Designing a minibinder against an octopus C2 domain-containing protein

Target sequence: MKLGFIVTKGQLEISVITAHGLSRPDKSVPQETYVKTYLMQGNKTMQKKKTSVNKEGVNPSYREKIKYSACNALGRHLKINVWEKQKTFDKKVCLGEIVVKLENLDLSRHTVGWYQLFSPGATDMSSDEAFSHW

Starting binder sequence: MDEFKKELLRAINEEQPKDISEFEKFLEEKLSKYKLGKVSKEKFKEFGKDLVQTFLNTRPEYPPLDKEKRKKSIRESAKIFKKLYEKFVLNQ

The predicted pose of the binder on its target:
Amino acid sequence: MKLGFIVTKGQLEISVITAHGLSRPDKSVPQETYVKTYLMQGNKTMQKKKTSVNKEGVNPSYREKIKYSACNALGRHLKINVWEKQKTFDKKVCLGEIVVKLENLDLSRHTVGWYQLFSPGATDMSSDEAFSHW
Amino acid sequence: MDEFKKELLRAINEEQPKDISEFEKFLEEKLSKYKLGKVSKEKFKEFGKDLVQTFLNTRPEYPPLDKEKRKKSIRESAKIFKKLYEKFVLNQ
């Protein structure tokens, strides 16, 4: 999915631009999707915000900005999920997840790029296990 | 080393190595041009973890990568960083 990040005027701005090739786990076409950002401290959700619902399905163009106070973003990470709104109440399906450490971004300039979506829970795996064996 | 890590993170976003092989080649080129000095194994592992996360995040594949594919990619990347530590830190 295409995302942009910058800190300007004391705000962390997240540009939620577009996603390509969205599908449900059964490979059927999703219809109504939105993006939800979670400002995380460890495993704790400190704040969360979302885009409007988009009806374009597989290749939605969100073109929305989500903002957090820059001082609240210090030392934290973002979890960014693509959700499909189900027509049945109380159900939503996560179509993909991205986790970004804010300290690993150049927030002094507008950094725009394509980001890999992972299956829900795939980002919970610590890289510590893979690096612990050497 | 913190400034070098930031430079590499920026360069991954700009050069976008397309796979593990290109990522290894990218890392060897950058490390050959930078004098690390004496770096502990633990500091080099943390350095590697951040670079791997950035590499995996900036190479979109469809459909979304599942847990097992992501885990495999991290393990392959960790083996690369072990070789790089031996080549550029221990052998100097």
């Amino acid at each position: 999915m295409k995302l942009g990040f910058i800190v300007t005027k004391g705000q962390l701005e997240i540009s939620v631009i577009t996603a390509h090739g969205l599908s449900r786990p059964d490979k059927s076409v999703p219809q109504e999707t939105y993006v939800k950002t979670y400002l995380m401290q460890g495993n704790k959700t400190m704040q969360k915000k979302k885009t409007s619902v988009n009806k374009e399905g597989v290749n939605p163009s969100y073109r929305e900005k989500i903002k957090y106070s820059a001082c609240n973003a210090l030392g934290r990470h973002l979890k960014i999920n693509v959700w499909e709104k189900q027509k049945t109440f109380d159900k939503k399906v996560c179509l993909g997840e991205i986790v970004v450490k804010l300290e690993n971004l150049d927030l002094s300039r507008h950094t725009v790029g394509w980001y890999q979506l992972f299956s829900p829970g795939a980002t919970d795996m610590s890289s510590d296990e893979a690096f612990s064996h050497w | 080393m913190d400034e070098f890590k930031k430079e590499l993170l920026r360069a991954i976003n700009e050069e976008q190595p397309k796979d593990i092989s290109e990522f290894e080649k990218f890392l060897e080129e950058k490390l050959s041009k930078y004098k690390l000095g004496k770096v502990s194994k633990e500091k080099f592992k943390e350095f590697g973890k951040d670079l791997v996360q950035t590499f995996l995040n900036t190479r979109p594949e469809y459909p979304p990568l599942d847990k097992e594919k992501r885990k495999k990619s991290i393990r392959e990347s960790a083996k690369i960083f072990k070789k790089l530590y031996e080549k550029f830190v221990l052998n100097q």

All structures and outcomes here were predicted computationally, and none has been tested by experiment.

Step 1. Mutating the binder's N to R at position 13 and P to I at position 64 was predicted to boost binding. In helix 1, N13 had only grazed target Y115, whereas the longer R13 hydrogen-bonded to the backbone of target N104. In the loop after helix 3, I64 kept proline's contacts with target L117 and F118 and added S119. Either mutation could have helped, and both entered the running best.

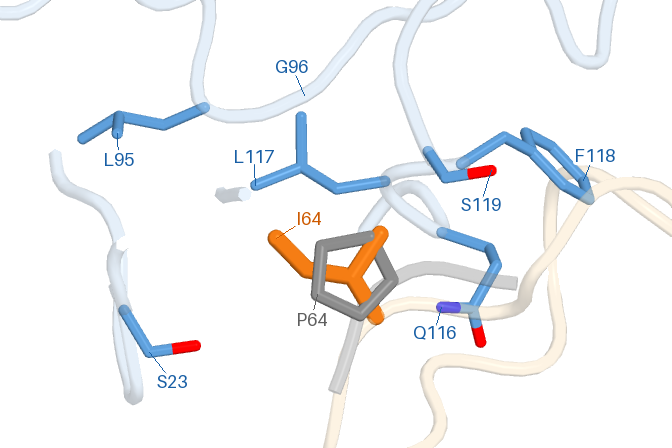
P to I at position 64 near target L117, F118 and S119, with the old side chain gray, the new one orange and target residues blue. In every panel, a dashed line is a polar contact in that particular model; the description keeps to bonds found in a majority of the models.

Step 2. With D to E at position 50 and R to K at position 70, the design ranked far lower and could not be reliably placed on the target. In helix 3, D50 had formed a salt bridge with target K101 and a hydrogen bond with N104. In helix 4, R70 had lain against target F118, A122 and T123, bonding to the A122 backbone. Both mutations preserved charge, so reach or shape probably mattered.

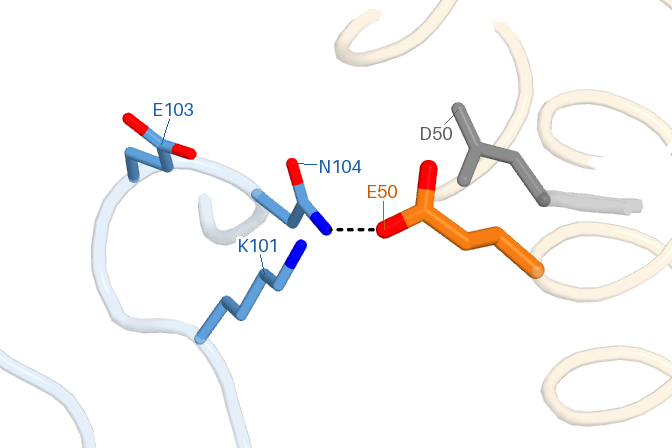
D to E at position 50, with target K101, E103 and N104.

Step 3. Changing Y to S at position 62 and Y to M at position 85 was predicted to weaken binding. The loop's Y62 had rested on target H20 and G21, while the small serine merely brushed Q116. In helix 4, M85 still met target W134, though without an aromatic ring. Binder K45 also lost hold of target F131. Neither mutation could be singled out.

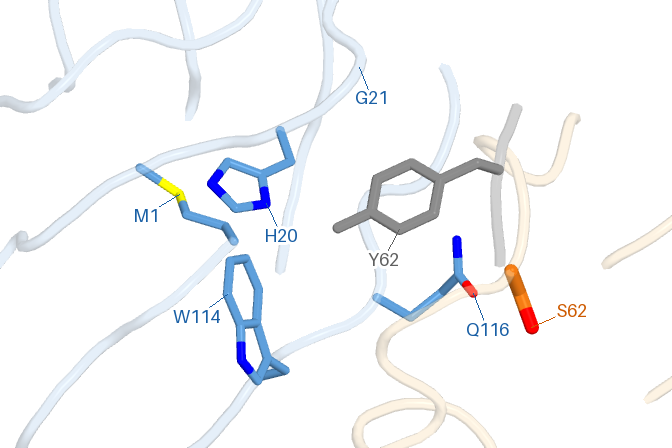
Y to S at position 62, with target H20, G21 and Q116.

Step 4. A variant carrying E to D at position 46 and F to V at position 81 was predicted to bind much more weakly. Its placement was uncertain. E46 had sat near the like-charged target D128, and F81 against target F131. Valine may have been too small to replace that ring, although the aspartate's part was unknown.

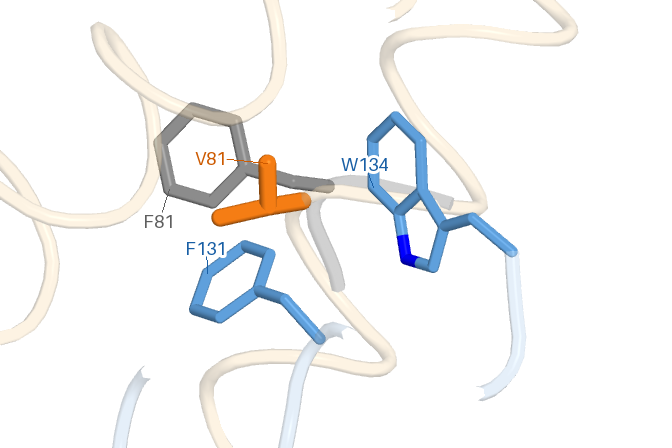
F to V at position 81, with target F131 and W134.

Step 5. Together, I to T at position 64 and L to M at position 65 were predicted to diminish binding sharply. No dependable complex emerged. Both loop residues had touched target F118, and L65 had paired its backbone with target L117 and S119. A smaller, polar threonine may have suited the hydrophobic L117 and F118 poorly.

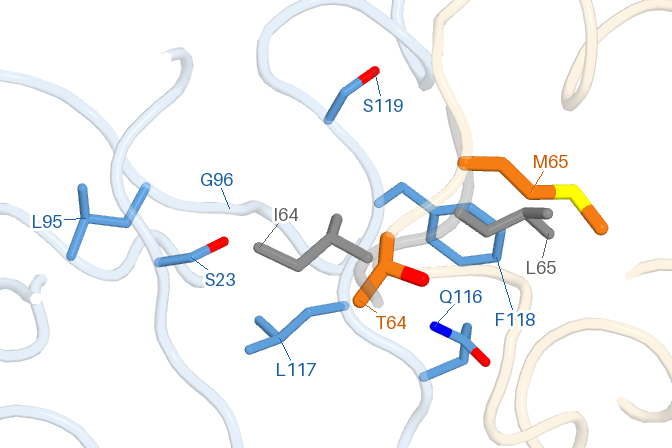
I to T at position 64 and L to M at position 65, overlaid on the earlier pose beside target Q116 to S119.

Step 6. Mutating R to Q at position 10 and R to K at position 13 left the design ranked far lower, with no trustworthy binding position. R10 had formed a salt bridge with target D106, which neutral glutamine cannot do. Lysine, shorter than arginine, might also have missed the backbone of target N104.

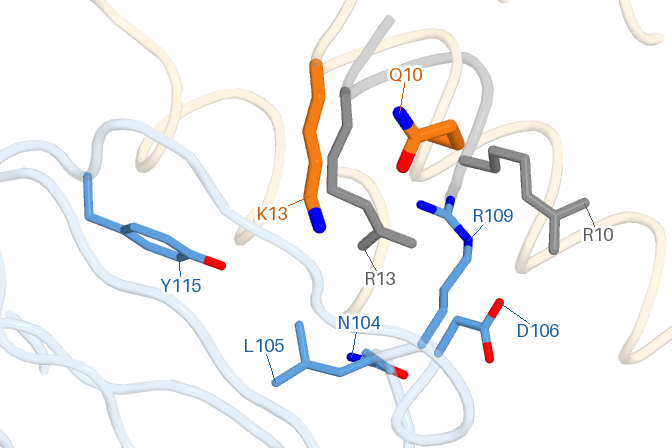
R to Q at position 10 and R to K at position 13, with target N104, D106 and R109.

Step 7. On its own, Q to L at position 53 was predicted to strengthen binding, and it joined the running best. This helix 3 residue traded a hydrogen bond to the backbone of target K101 for light contact with V99, K101 and N104. Binder D50 also lost its bond to target N104. The contacts did not explain the gain, though leucine favors helices and costs less to remove from water.

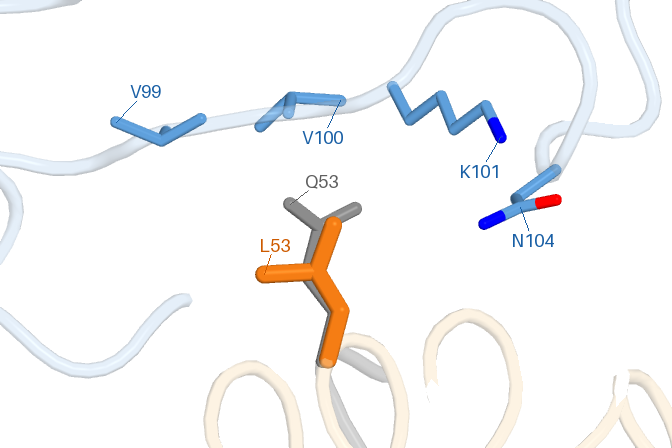
Q to L at position 53, with target V99, K101 and N104.

Step 8. With E to D at position 61 and L to M at position 65, the binder was predicted to bind more tightly, and both were carried forward. Position 61 lost a backbone hydrogen bond to target Q116, while M65 kept all of leucine's contacts, so the gain had no evident source. Methionine's acceptance here pointed to threonine as the likelier problem in step 5.

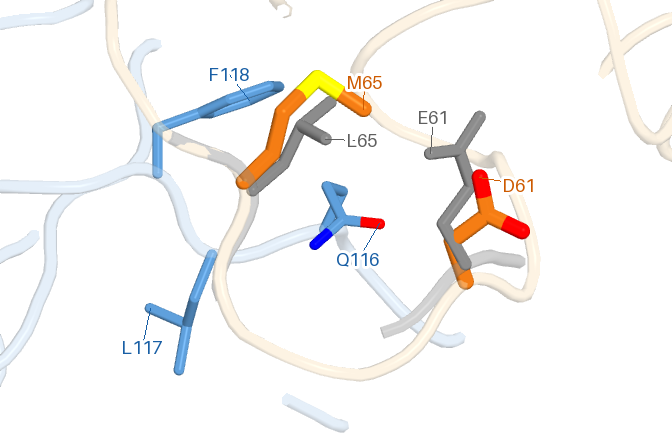
E to D at position 61 and L to M at position 65, with target Q116, L117 and F118.

Step 9. The pairing of I to E at position 74 and K to Y at position 82 ranked lower. These helix 4 positions still touched target S127 and W134, respectively, but binder K45 and K67 lost hydrogen bonds to target F131 and S119. Glutamate may have been unwelcome beside an already acidic stretch of the target.

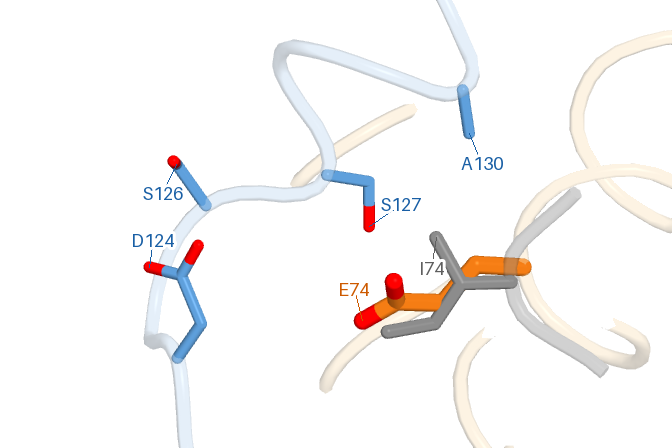
I to E at position 74, with target D124, S126, S127 and A130.

Step 10. Changing L to M at position 56 and I to Y at position 64 was predicted to weaken binding greatly. The complex could not be modelled with confidence. L56, in helix 3, had only skimmed target Q116 and F118. Tyrosine may have been too bulky for the site I64 filled beside L117 and F118, but it was not tested alone.

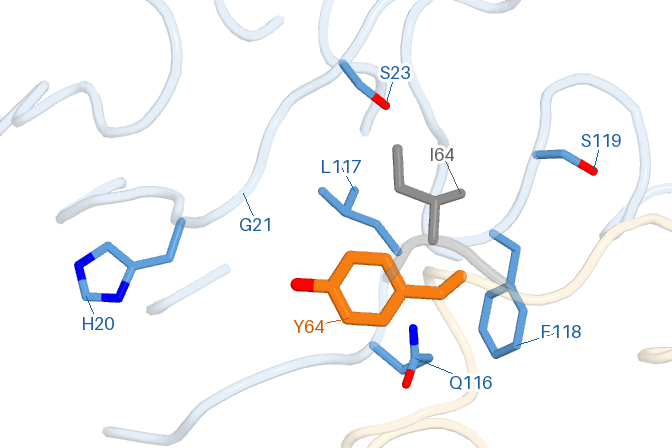
I to Y at position 64, overlaid on the earlier pose beside target L117, F118 and S119.

Step 11. The single mutation R to Q at position 59 ranked far lower and left the binder's placement in doubt. This loop arginine had made only faint contact with target Q116, so the contacts offered no explanation.

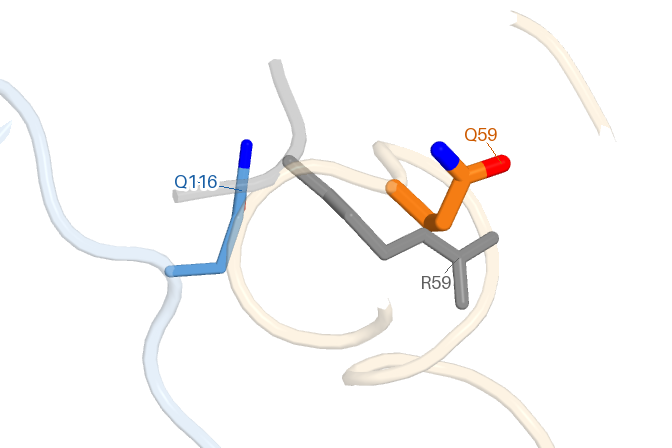
R to Q at position 59, with target Q116.

Step 12. Mutating R to Q at position 70 was predicted to diminish binding greatly. By then, R70 was hydrogen-bonding to the backbones of target A122 and M125. Glutamine still touched F118 and A122 but lost those bonds and the T123 contact. Arginine's long reach and hydrogen-donating tip seemed well suited to this target backbone.

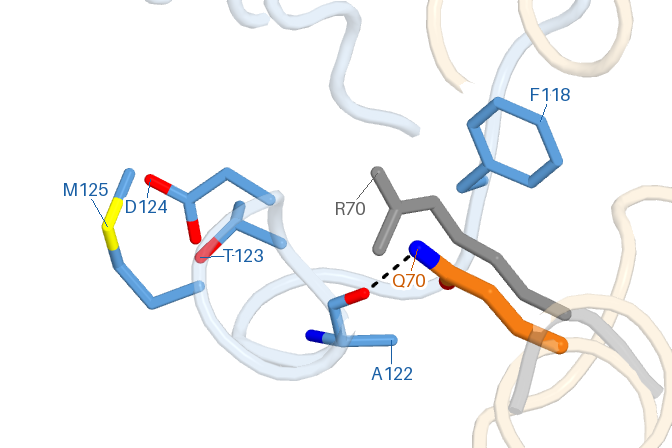
R to Q at position 70, with target F118, A122, T123 and M125.

Step 13. Changing P to G at position 60 and Y to Q at position 62 was predicted to boost binding, and the result became the running best. P60 had no longer been making stable contact, while G60 grazed target Q116. Position 62 gave up target H20 and took over from binder P63 in making a backbone hydrogen bond to Q116. Glycine's flexibility may have let the loop resettle, and tyrosine proved dispensable in this setting.

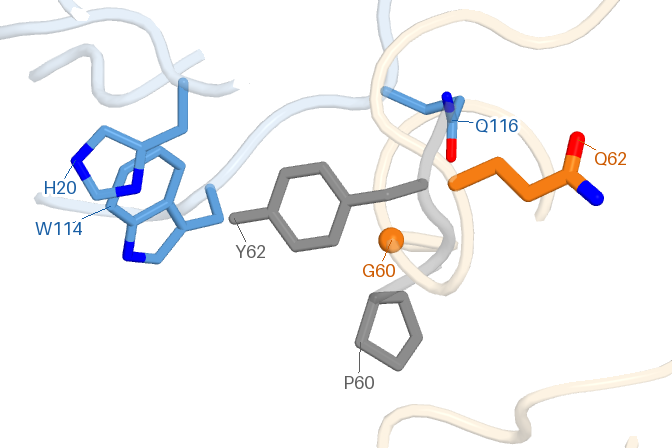
P to G at position 60 and Y to Q at position 62, with target H20, W114 and Q116.

Step 14. With D to S at position 19 and R to F at position 70, the design was predicted to bind far more weakly. Loop position 19 had no lasting target contact either way. F70 lay against target F118, A122, T123 and S126, but its ring could not replace arginine's hydrogen bonds.

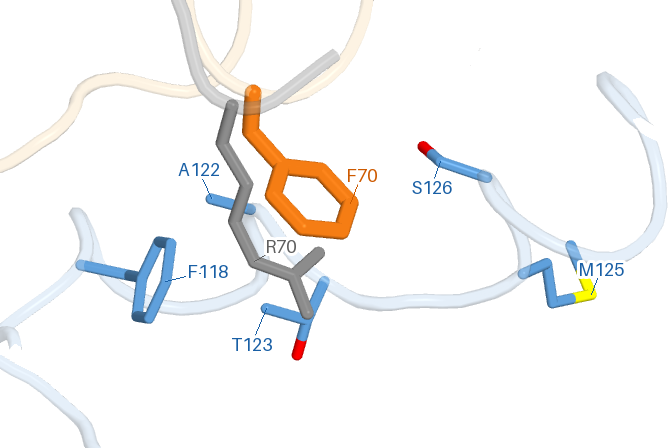
R to F at position 70, with target F118, A122, T123, M125 and S126.

Step 15. Combining T to V at position 54 with R to Q at position 59 left the ranking about level, and neither was kept. In helix 3, valine brushed target N104 as threonine had, while Q59 settled against target Q116. The penalty of step 11 did not recur, perhaps because of the valine or the remodelled loop.

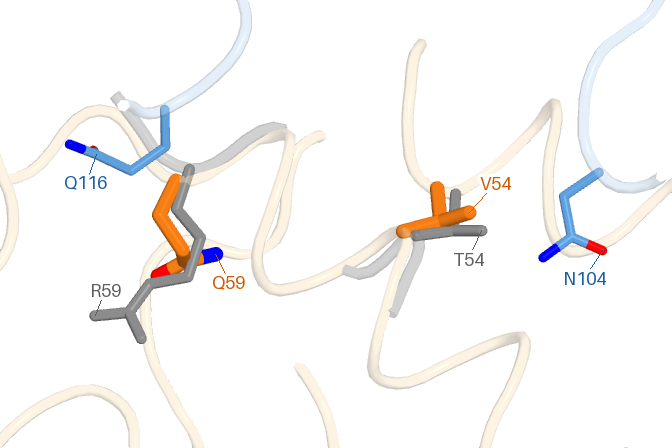
T to V at position 54 and R to Q at position 59, with target N104 and Q116.

Step 16. Mutating A to G at position 78 and Y to M at position 85 was predicted to weaken binding severely. Position 78 lost target A130 and F131 and only grazed W134, while M85, K41 and F44 of the binder all lost W134. Since methionine had kept that contact in step 3, glycine may have unsettled helix 4.

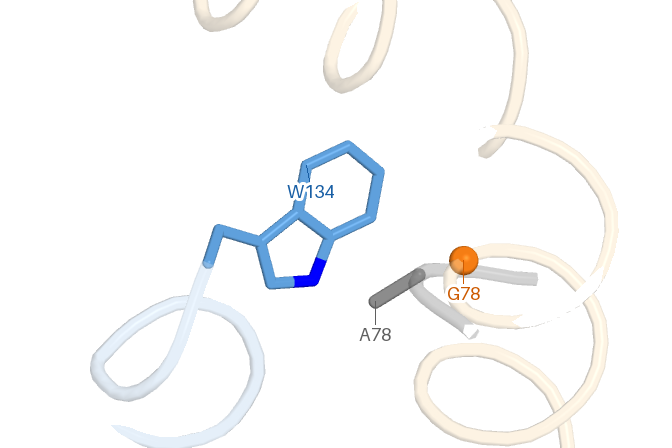
A to G at position 78 near target W134, with the old binder overlaid on the new pose.

Step 17. Alone, R to F at position 70 ranked far lower. The ring touched target F118, A122 and T123 without bonding to the A122 or M125 backbone. This mutation was therefore enough to account for step 14, suggesting that nonpolar contact could not substitute for those bonds.

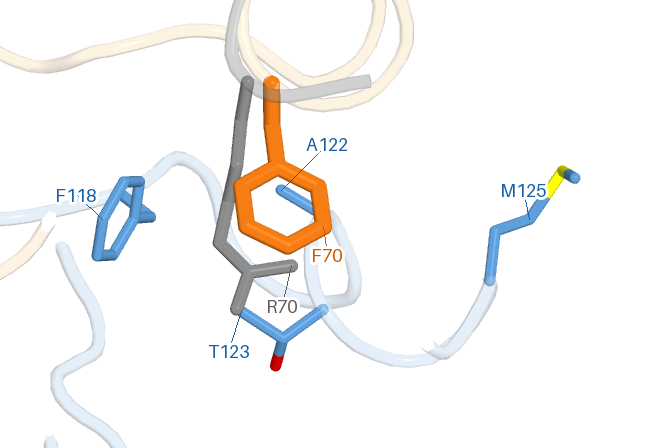
R to F at position 70, with target F118, A122, T123 and M125.

Step 18. A design with R to F at position 70 and Y to F at position 85 was predicted to bind much more weakly. F85 stayed against target W134 without tyrosine's hydroxyl, while F70 again lacked arginine's hydrogen bonds, the likely main cause.

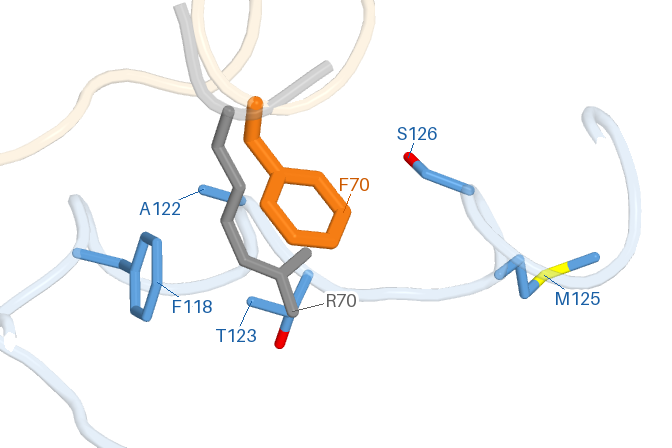
R to F at position 70, with target F118, A122, T123, M125 and S126.

The overall best was the design from step 13, which kept the mutations of steps 1, 7, 8 and 13. It ranked far higher than the start, with a confidently predicted interface.

Final binder sequence: MDEFKKELLRAIREEQPKDISEFEKFLEEKLSKYKLGKVSKEKFKEFGKDLVLTFLNTRGDQPIMDKEKRKKSIRESAKIFKKLYEKFVLNQ

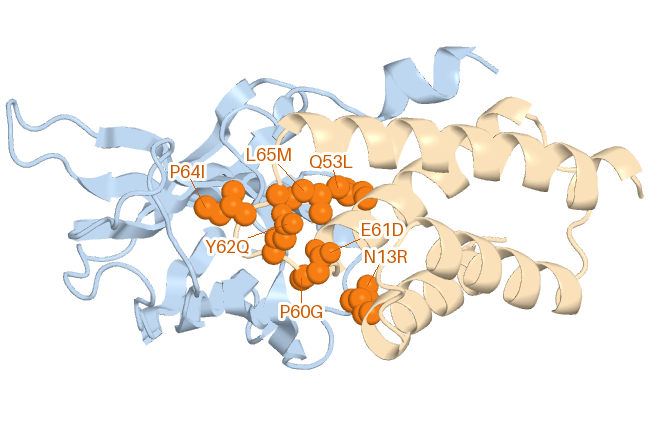
The final complex, with the target pale blue, the binder pale orange and side chains that differ from the start as orange spheres.

The predictions favored, most clearly, arginine at binder position 70, lying against target F118 and bonding to the A122 and M125 backbones. Every variant replacing it ranked far lower. They also favored a loop running along target Q116 to S119, with a medium-sized hydrophobic residue such as isoleucine at 64 and methionine or leucine at 65, whose backbone paired with the target's.

Around target K101 and N104, the preferred binder had arginine at 13, aspartate at 50 and leucine at 53, with N57 bonding to target V99 and Q116. Binder K49 supplied a positive charge for target D128. Target F131 and W134 were covered by the binder's aromatic F44, F81 and Y85, the small A78, and lysines 41, 45 and 82.

The predictions also argued against threonine or tyrosine at 64, glutamate at 74, glycine at 78 and valine at 81, though each was tested only alongside another mutation. Glutamine at 59 was risky in a way that depended on the surrounding sequence.